Antibody variants against a helix-turn-helix regulator

A glutamate on one of the target's helices sits among the hydrogen-bonding side chains of an antibody heavy chain. The target is a helix-turn-helix transcriptional regulator from Enterobacterales, possibly one domain of it, and the binder is an Fv. All structures and binding outcomes here come from computation rather than experiment.

Target: MNTISERLKQKRMELNLTQAQLAEKAGMKQQSIQQIEAGSTQRPRFLFELAAALQCDPLWLLYGKKRGSRAA

Starting design: VH: QVQLVQSGAEVKKPGASVKVSCKASGYDFNDGSIHWVRQAPGQGLEWMGYIMPGDGTTKYAPRLQDRVTMTRDTSTSTVYMELSSLRSEDTAVYYCARNFGRGPDYWGQGTTVTVSS VL: DVVMTQSPLSLPVTLGQPASISCKSSQSFNPNYIQYFINWFQQRPGQSPRRLIYWASNRDSGVPDRFSGSGSGTDFTLKISRVEAEDVGVYYCMQSTDQPTTFGQGTRLEIK

Predicted starting complex, target first:
Amino acid sequence: MNTISERLKQKRMELNLTQAQLAEKAGMKQQSIQQIEAGSTQRPRFLFELAAALQCDPLWLLYGKKRGSRAA
Amino acid sequence: QVQLVQSGAEVKKPGASVKVSCKASGYDFNDGSIHWVRQAPGQGLEWMGYIMPGDGTTKYAPRLQDRVTMTRDTSTSTVYMELSSLRSEDTAVYYCARNFGRGPDYWGQGTTVTVSS
Amino acid sequence: DVVMTQSPLSLPVTLGQPASISCKSSQSFNPNYIQYFINWFQQRPGQSPRRLIYWASNRDSGVPDRFSGSGSGTDFTLKISRVEAEDVGVYYCMQSTDQPTTFGQGTRLEIK
Repeated sequence: MNTISERLKQKRMELNLTQAQLAEKAGMKQQSIQQIEAGSTQRPRFLFELAAALQCDPLWLLYGKKRGSRAA
Repeated sequence: QVQLVQSGAEVKKPGASVKVSCKASGYDFNDGSIHWVRQAPGQGLEWMGYIMPGDGTTKYAPRLQDRVTMTRDTSTSTVYMELSSLRSEDTAVYYCARNFGRGPDYWGQGTTVTVSS
Repeated sequence: DVVMTQSPLSLPVTLGQPASISCKSSQSFNPNYIQYFINWFQQRPGQSPRRLIYWASNRDSGVPDRFSGSGSGTDFTLKISRVEAEDVGVYYCMQSTDQPTTFGQGTRLEIK
């Protein structure tokens, strides 16, 4: 199962960013990134900034909904 | 209203250090980051680094990392940039600017540092 | 380091006429997302820089609608549809896709 925690961590590591570097790019606290990656937070406050920093689609980051992941 | 108010102009001799302050108000000081950017006379903007006031994390431009130190005082909502071993080419206006996730949005008024013998 | 190249470096413009400033990045990382790291700033004479545009095309709060940003890939443009006297100053593009953060050389806009 692929969670927001796993998607965020995967993208961050693909970009060679530390949690602190990602937090700075997104205007977030490092602990907020840590909490998402630990599974404590499911809906990040700065979703668009976070997705921009991770160079990914915000809906994919939040839900994993991309290319037929949606029920229809 | 967001404000970044910087300390006053400085005149220094080569080899000295300078410490510039940037006091933030109008938002939660522990959110986002504060970047430092300088501008030599008649020239463009040069990024120096940032500090995240929430935990004190810093990152410095490679060109300056052996001479620059950034700190913060959360009790006064103030960040500091210290540049050591000053040279004449460090003569510039030094700006602090807030990044809230979309780039530097609010800038301080600038602090002129003149390095001359 | 990513180099941001602006053109023109000097831009004399007649009041009420359009102005256009180009900014090109030296590297083409992910072209679908590089726009999320492009900002434009205005620096009026004697003042601090002011952000005009974030993420290549979004006007900042309080920025007049005569300013617009566009572009993708490595090529970005700031346009002023009708230049006013208060627009005099130097304009910078900035990238934050990779560190160090870098600025273009600046474009000096003057009323002729």

Numbering runs sequentially along each chain, not by an antibody scheme, and binder residues are labelled heavy or light. At the start, heavy Ser33, His35 and Asn99 hydrogen-bond to that glutamate, target Glu24. Heavy Asp31 and Arg102 form salt bridges with target Lys29 and Glu49 respectively, while light-chain aromatics cover the patch around target Ala52 and Gln55. Each variant is compared with its parent, the best design so far.

Variant 1. Heavy glycine 32 to arginine, heavy glycine 101 to isoleucine and light tyrosine 33 to arginine move modelled binding downward. In the parent, both glycines graze target Gly27, and the tyrosine rests on target Gln55 and Cys56. The variant has no reliable pose, so crowding and lost aromatic packing are only possible explanations. The parent stays.

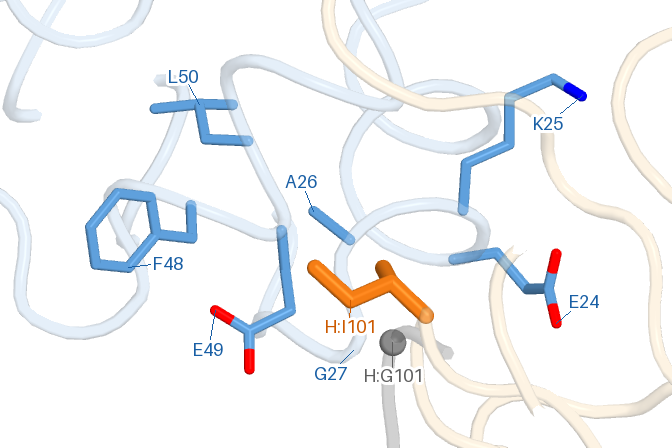
Heavy glycine 101 to isoleucine, overlaid on the parent's pose, with the old residue gray, the new one orange and target residues, including Gly27 and Glu49, blue. Only one of the repeated predictions is pictured each time, with dashes for its possible hydrogen bonds; the discussion ignores those that don't recur across predictions.

Variant 2. In brief, the prediction for heavy serine 33 to tyrosine is far worse. The serine lies against target Glu24 and hydrogen-bonds to it, whereas the variant cannot be placed with confidence. Tyrosine also has a hydroxyl, but its ring probably carries that group too far out and crowds the glutamate. The serine is kept.

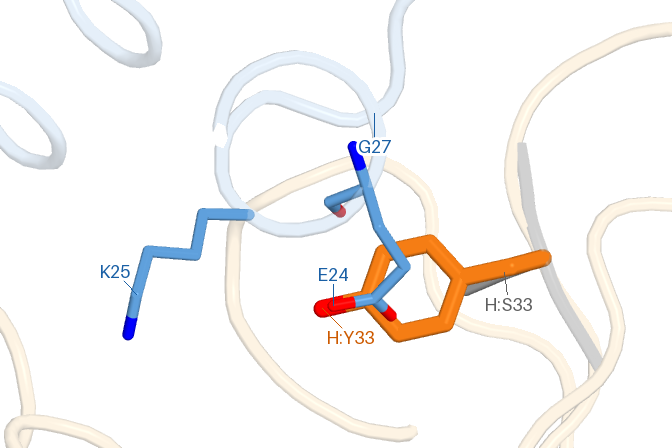
Heavy serine 33 to tyrosine, overlaid on the parent's pose beside target Glu24, Lys25 and Gly27.

Variant 3. Once heavy threonine 57 to serine and light glutamine 99 to glutamate are in the sequence, affinity is expected to be higher. Heavy position 57 gives up faint contact with target Ala20 and Gln30. Light position 99, in CDR-L3, previously had no stable partner and now hydrogen-bonds to target Gln21. A carboxylate is a good acceptor for an amide, so this bond is the likelier cause, although neither mutation is tested alone. Both carry forward.

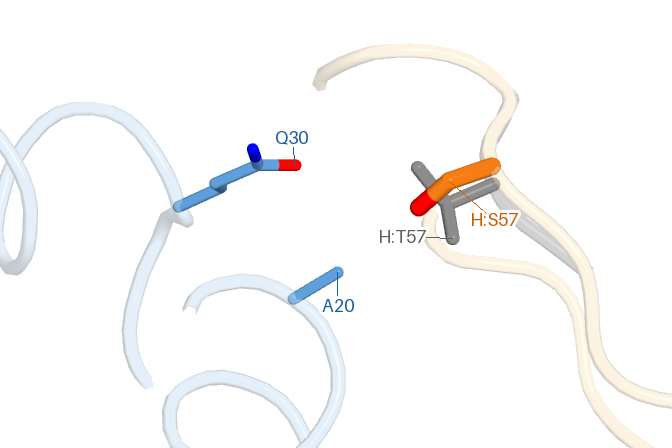
Heavy threonine 57 to serine, with target Ala20 and Gln30.

Variant 4. With heavy lysine 59 to arginine, heavy glycine 101 to asparagine and light phenylalanine 37 to isoleucine, predicted affinity sinks below the parent's. The lysine only brushes target Gln21, the glycine skims target Lys25 to Gly27, and the phenylalanine lies on target Ala53 and Gln55. No dependable structure emerges to show which change matters, and none is kept.

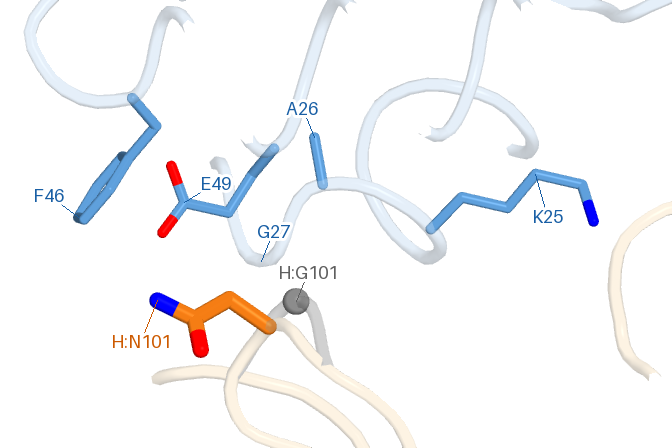
Heavy glycine 101 to asparagine, with target Lys25 to Gly27, Phe46 and Glu49.

Variant 5. Heavy serine 57 to aspartate, heavy glycine 101 to leucine and light tyrosine 36 to asparagine leave the modelled grip far looser than before. The serine has no lasting contact to lose, but the tyrosine covers target Ala52. Removing that ring could hurt, as could adding bulk at the glycine, though the pose is too uncertain to tell. The parent stands.

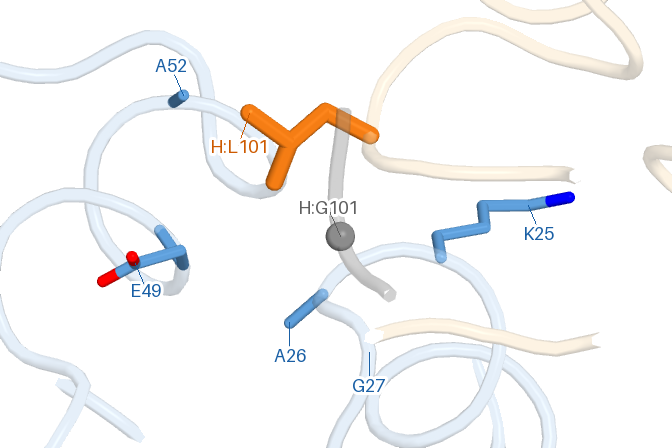
Heavy glycine 101 to leucine, with target Lys25 to Gly27, Glu49 and Ala52.

Variant 6. Per the model, binding after light glutamine 35 to isoleucine moves sharply upward. The glutamine, in CDR-L1, has no settled contact. The isoleucine packs against target Ala52, and the backbones of light Ile35 and its neighbour Ile34 now hydrogen-bond to target Gln55. A nonpolar side chain suits alanine's methyl group and plausibly seats the loop where its backbone can bond. This variant becomes the parent.

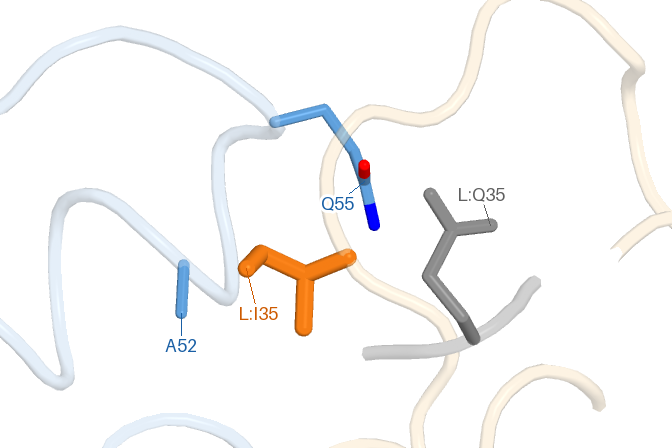
Light glutamine 35 to isoleucine beside target Ala52 and Gln55, with the old binder overlaid on the new pose.

Variant 7. For light tyrosine 33 to tryptophan, light isoleucine 34 to valine and light phenylalanine 37 to tyrosine, the prediction in a word is worse. The tryptophan keeps target Leu15 and Gln55 and also reaches Leu17 and Lys25. The valine retains the backbone bond to target Gln55 but stops packing there, and the new tyrosine trades packing on target Ala53 for a hydrogen bond to its backbone. These contacts do not clearly explain the decline. All three mutations are dropped.

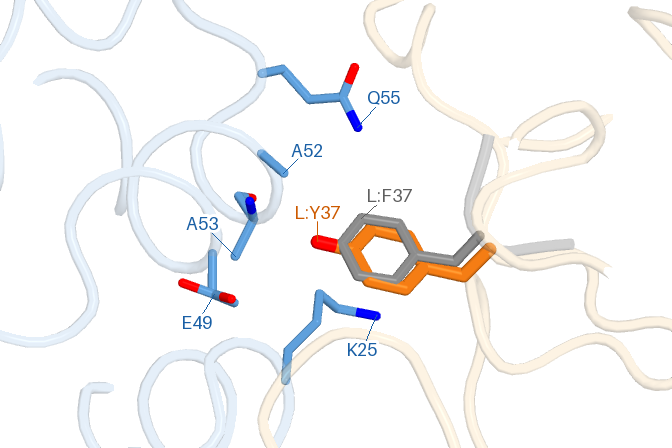
Light phenylalanine 37 to tyrosine, with target Lys25, Ala52, Ala53 and Gln55.

Variant 8. Once heavy asparagine 99 to leucine is in place, computed affinity is far lower. The asparagine, in CDR-H3, hydrogen-bonds to both the side chain and the backbone of target Glu24. Leucine hardly meets that residue, and heavy Met52 loses its packing on target Ala23. Since leucine is of similar size, the missing polar amide is the likely cause. The asparagine stays.

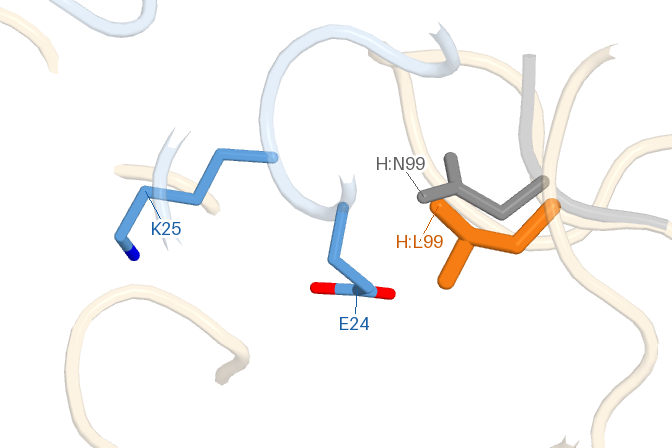
Heavy asparagine 99 to leucine, with target Glu24 and Lys25.

Variant 9. With heavy aspartate 28 to tyrosine and heavy tyrosine 50 to aspartate, predicted affinity falls far below the parent's. Heavy position 28 only grazes target Lys29 either way. At heavy position 50, a ring lying against target Glu24 becomes a negative charge beside it. Heavy Ser33 and His35 lose their bonds to that glutamate, and the like charge of light Glu99 comes close too. Repulsion and lost bonds seem to outweigh a new salt bridge from heavy Lys59 to target Glu24. Neither mutation is kept.

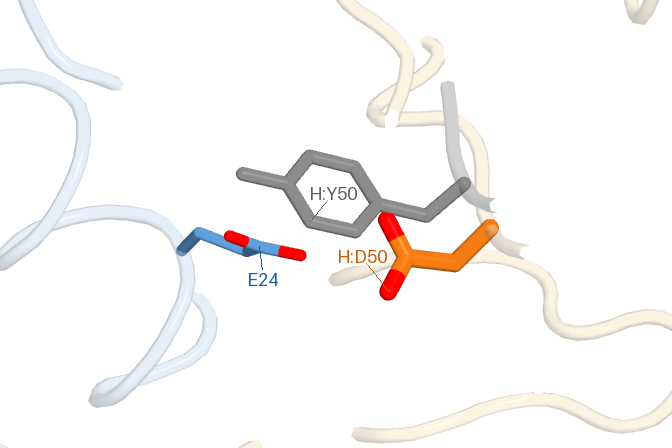
Heavy tyrosine 50 to aspartate, with target Glu24.

Variant 10. Heavy asparagine 30 to threonine, heavy phenylalanine 100 to tyrosine and heavy glycine 101 to lysine loosen the predicted grip. The first two preserve a glancing contact with target Lys29 and packing on target Phe46, respectively. Where the glycine made only faint contact, the lysine lies along target Phe46 and Glu49 and bonds backbone to backbone with target Gly27. However, heavy Gly32 loses its own bond to that residue, and heavy Asp31 loses a salt bridge to target Arg45. The lysine may be displacing CDR-H1. The parent is unchanged.

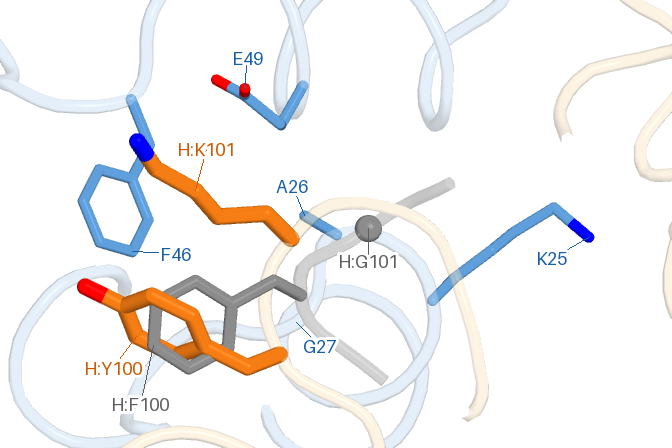
Heavy glycine 101 to lysine and phenylalanine 100 to tyrosine, with target Gly27, Phe46 and Glu49.

Variant 11. Light phenylalanine 37 to valine moves computed binding downward. The ring spans target Lys25, Ala52 and Ala53, while valine reaches only Ala52. New contacts appear, including light Ile35 on target Phe48, but the heavy chain loses contacts with target Gly27, Arg45 and Phe46. This suggests that the ring helps position both chains, and it is retained.

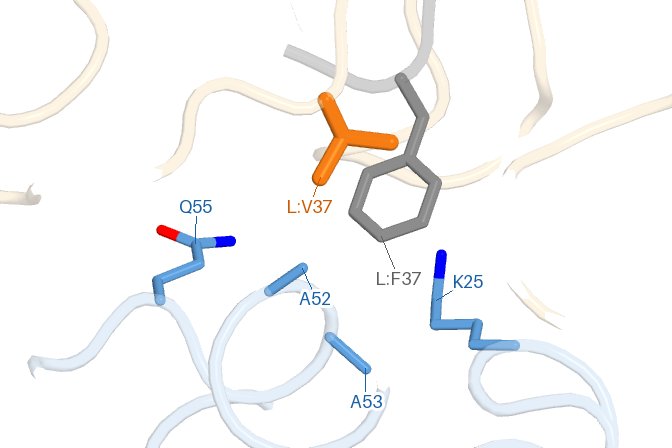
Light phenylalanine 37 to valine, with target Lys25, Ala52, Ala53 and Gln55.

Variant 12. The computed verdict on heavy asparagine 30 to aspartate, heavy asparagine 99 to serine and light isoleucine 35 to valine is worse. The aspartate still only brushes target Lys29, and the valine preserves the contacts with target Ala52 and Gln55. The serine, though polar, appears too short to keep the bonds to target Glu24. The heavy chain also loses its bond to target Gly27 and packing on target Phe46 and Glu49. Nothing carries forward.

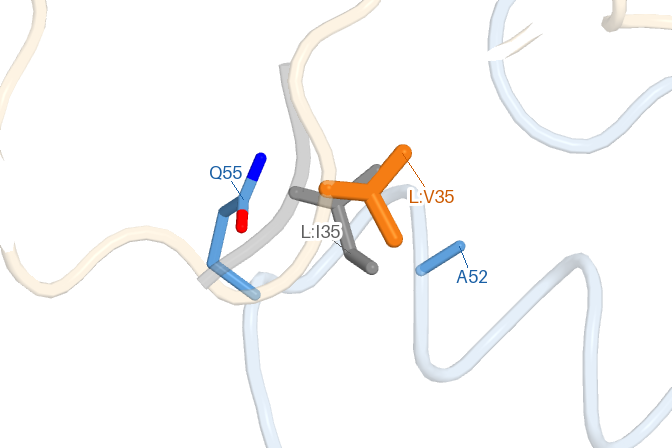
Light isoleucine 35 to valine, with target Ala52 and Gln55.

Variant 13. Once heavy aspartate 31 to asparagine, light isoleucine 35 to glutamine and light phenylalanine 37 to methionine are in, expected affinity is much lower. The neutral asparagine forfeits salt bridges to target Lys29 and Arg45. The glutamine still touches target Ala52 but loses the backbone bond to target Gln55, while the methionine keeps the ring's partners. The first two mutations are therefore the likelier causes, and the parent stays.

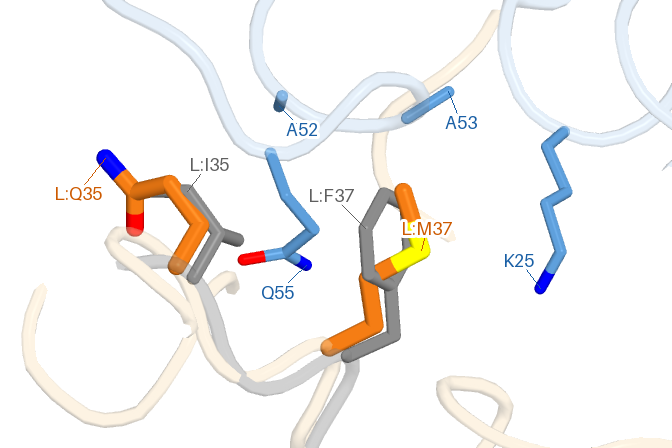
Light phenylalanine 37 to methionine and isoleucine 35 to glutamine, with target Lys25, Ala52, Ala53 and Gln55.

Variant 14. With heavy asparagine 30 to threonine, heavy serine 57 to threonine and heavy phenylalanine 100 to tyrosine, predicted affinity rises above the parent's. Heavy Thr30 turns a faint contact with target Lys29 into a hydrogen bond, heavy Thr57 again grazes target Ala20 and Gln30, and heavy Tyr100 keeps a ring on target Phe46. Light Glu99 also gains packing on target Gln21. Two of these mutations appear in variant 10, which points to the lysine as the liability there. All three enter the parent.

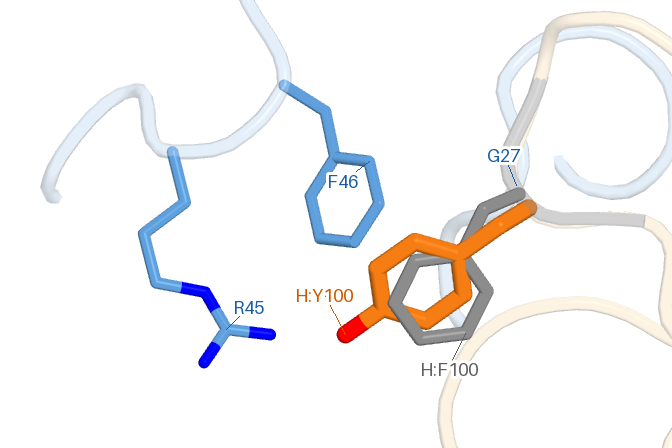
Heavy phenylalanine 100 to tyrosine, with target Gly27, Arg45 and Phe46.

Variant 15. After heavy threonine 30 to tryptophan and heavy tyrosine 100 to leucine, the modelled hold is looser. The tryptophan leans on target Lys29 without the hydrogen bond. The leucine leaves target Phe46 and only skims target Ala26, Gly27 and Glu49. New light-chain packing on target Phe48 and Cys56 apparently cannot replace the lost bond and aromatic pairing. Both mutations are dropped.

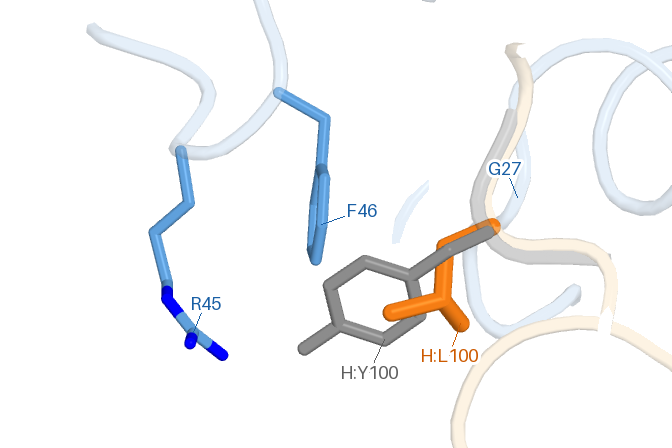
Heavy tyrosine 100 to leucine, with target Gly27, Arg45 and Phe46.

Variant 16. Per the model, heavy aspartate 28 to glutamate, heavy glycine 32 to glutamate and light phenylalanine 37 to threonine send binding steeply downward. In the parent, the aspartate pairs with target Lys29, the glycine bonds to the backbone of target Gly27, and the ring covers target Lys25, Ala52 and Ala53. With no trustworthy pose for the variant, crowding at the glycine and lost nonpolar cover remain inferences. The parent stands.

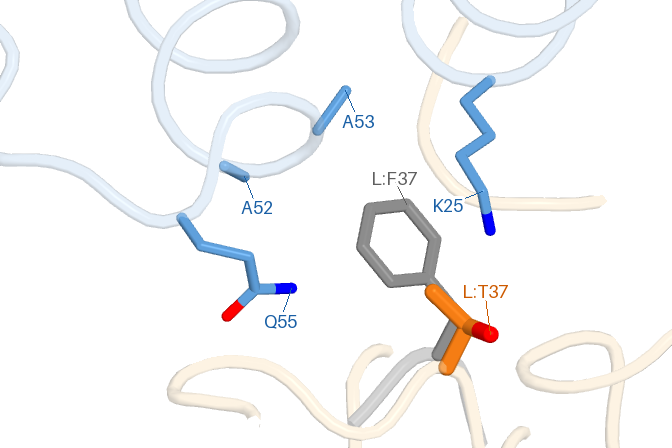
Light phenylalanine 37 to threonine, overlaid on the parent's pose beside target Lys25, Ala52, Ala53 and Gln55.

Variant 17. Taken together, heavy glycine 101 to lysine, heavy arginine 102 to glycine and light isoleucine 34 to glycine are predicted to be far worse. The arginine's salt bridge to target Glu49 disappears, as does the isoleucine's backbone bond to target Gln55. The lysine packs against target Glu49, and heavy Tyr100 leaves target Phe46 to hydrogen-bond to the same glutamate. These new contacts seem to be poor substitutes, and the variant is set aside.

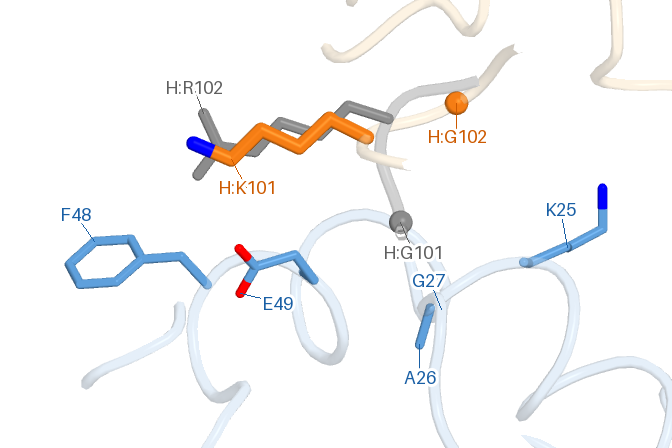
Heavy glycine 101 to lysine and arginine 102 to glycine, with target Lys25 to Gly27, Phe48 and Glu49.

The best design overall is variant 14, which has a confidently modelled interface and is predicted to bind far better than the start. It differs by heavy Thr30 and Tyr100 and light Ile35 and Glu99, with heavy position 57 back at threonine.

Final design: VH: QVQLVQSGAEVKKPGASVKVSCKASGYDFTDGSIHWVRQAPGQGLEWMGYIMPGDGTTKYAPRLQDRVTMTRDTSTSTVYMELSSLRSEDTAVYYCARNYGRGPDYWGQGTTVTVSS VL: DVVMTQSPLSLPVTLGQPASISCKSSQSFNPNYIIYFINWFQQRPGQSPRRLIYWASNRDSGVPDRFSGSGSGTDFTLKISRVEAEDVGVYYCMQSTDEPTTFGQGTRLEIK

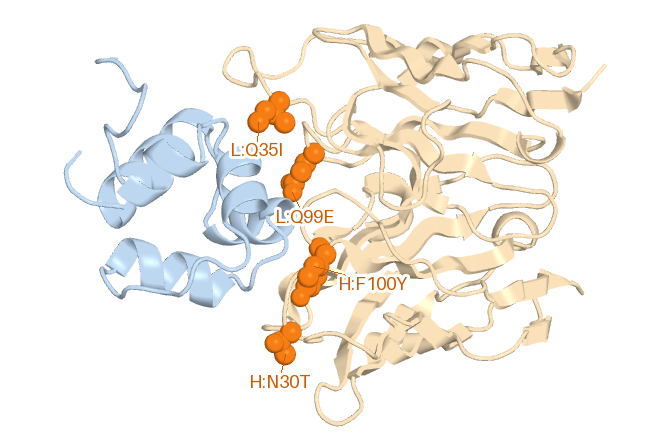
The whole final complex, with the target pale blue, the binder pale orange and side chains that differ from the start as orange spheres.

The predictions favor a snug polar pocket for target Glu24, with heavy Ser33, His35 and Asn99 supplying hydrogen bonds and heavy Tyr50 and Met52 forming the walls. They also favor nonpolar cover around target Ala52 from light Ile35 and Phe37, with the CDR-L1 backbone bonding to target Gln55. Single mutations give direct support for a small side chain at heavy 33, an amide at heavy 99, a hydrophobe at light 35 and phenylalanine over valine at light 37.

Less directly, combined mutations favor complementary charges, with heavy Asp31 facing target Lys29 and Arg45 and heavy Arg102 facing target Glu49. They also suggest an aromatic at heavy 100 for target Phe46, and hydrogen-bond partners at heavy 30 and light 99 for target Lys29 and Gln21. The changes to avoid are bulk, negative charge or lost donors beside target Glu24, and a small side chain at light 37. Heavy Gly32 and Gly101 are best left alone, since every variant replacing either is predicted to bind less well, although neither is ever changed by itself.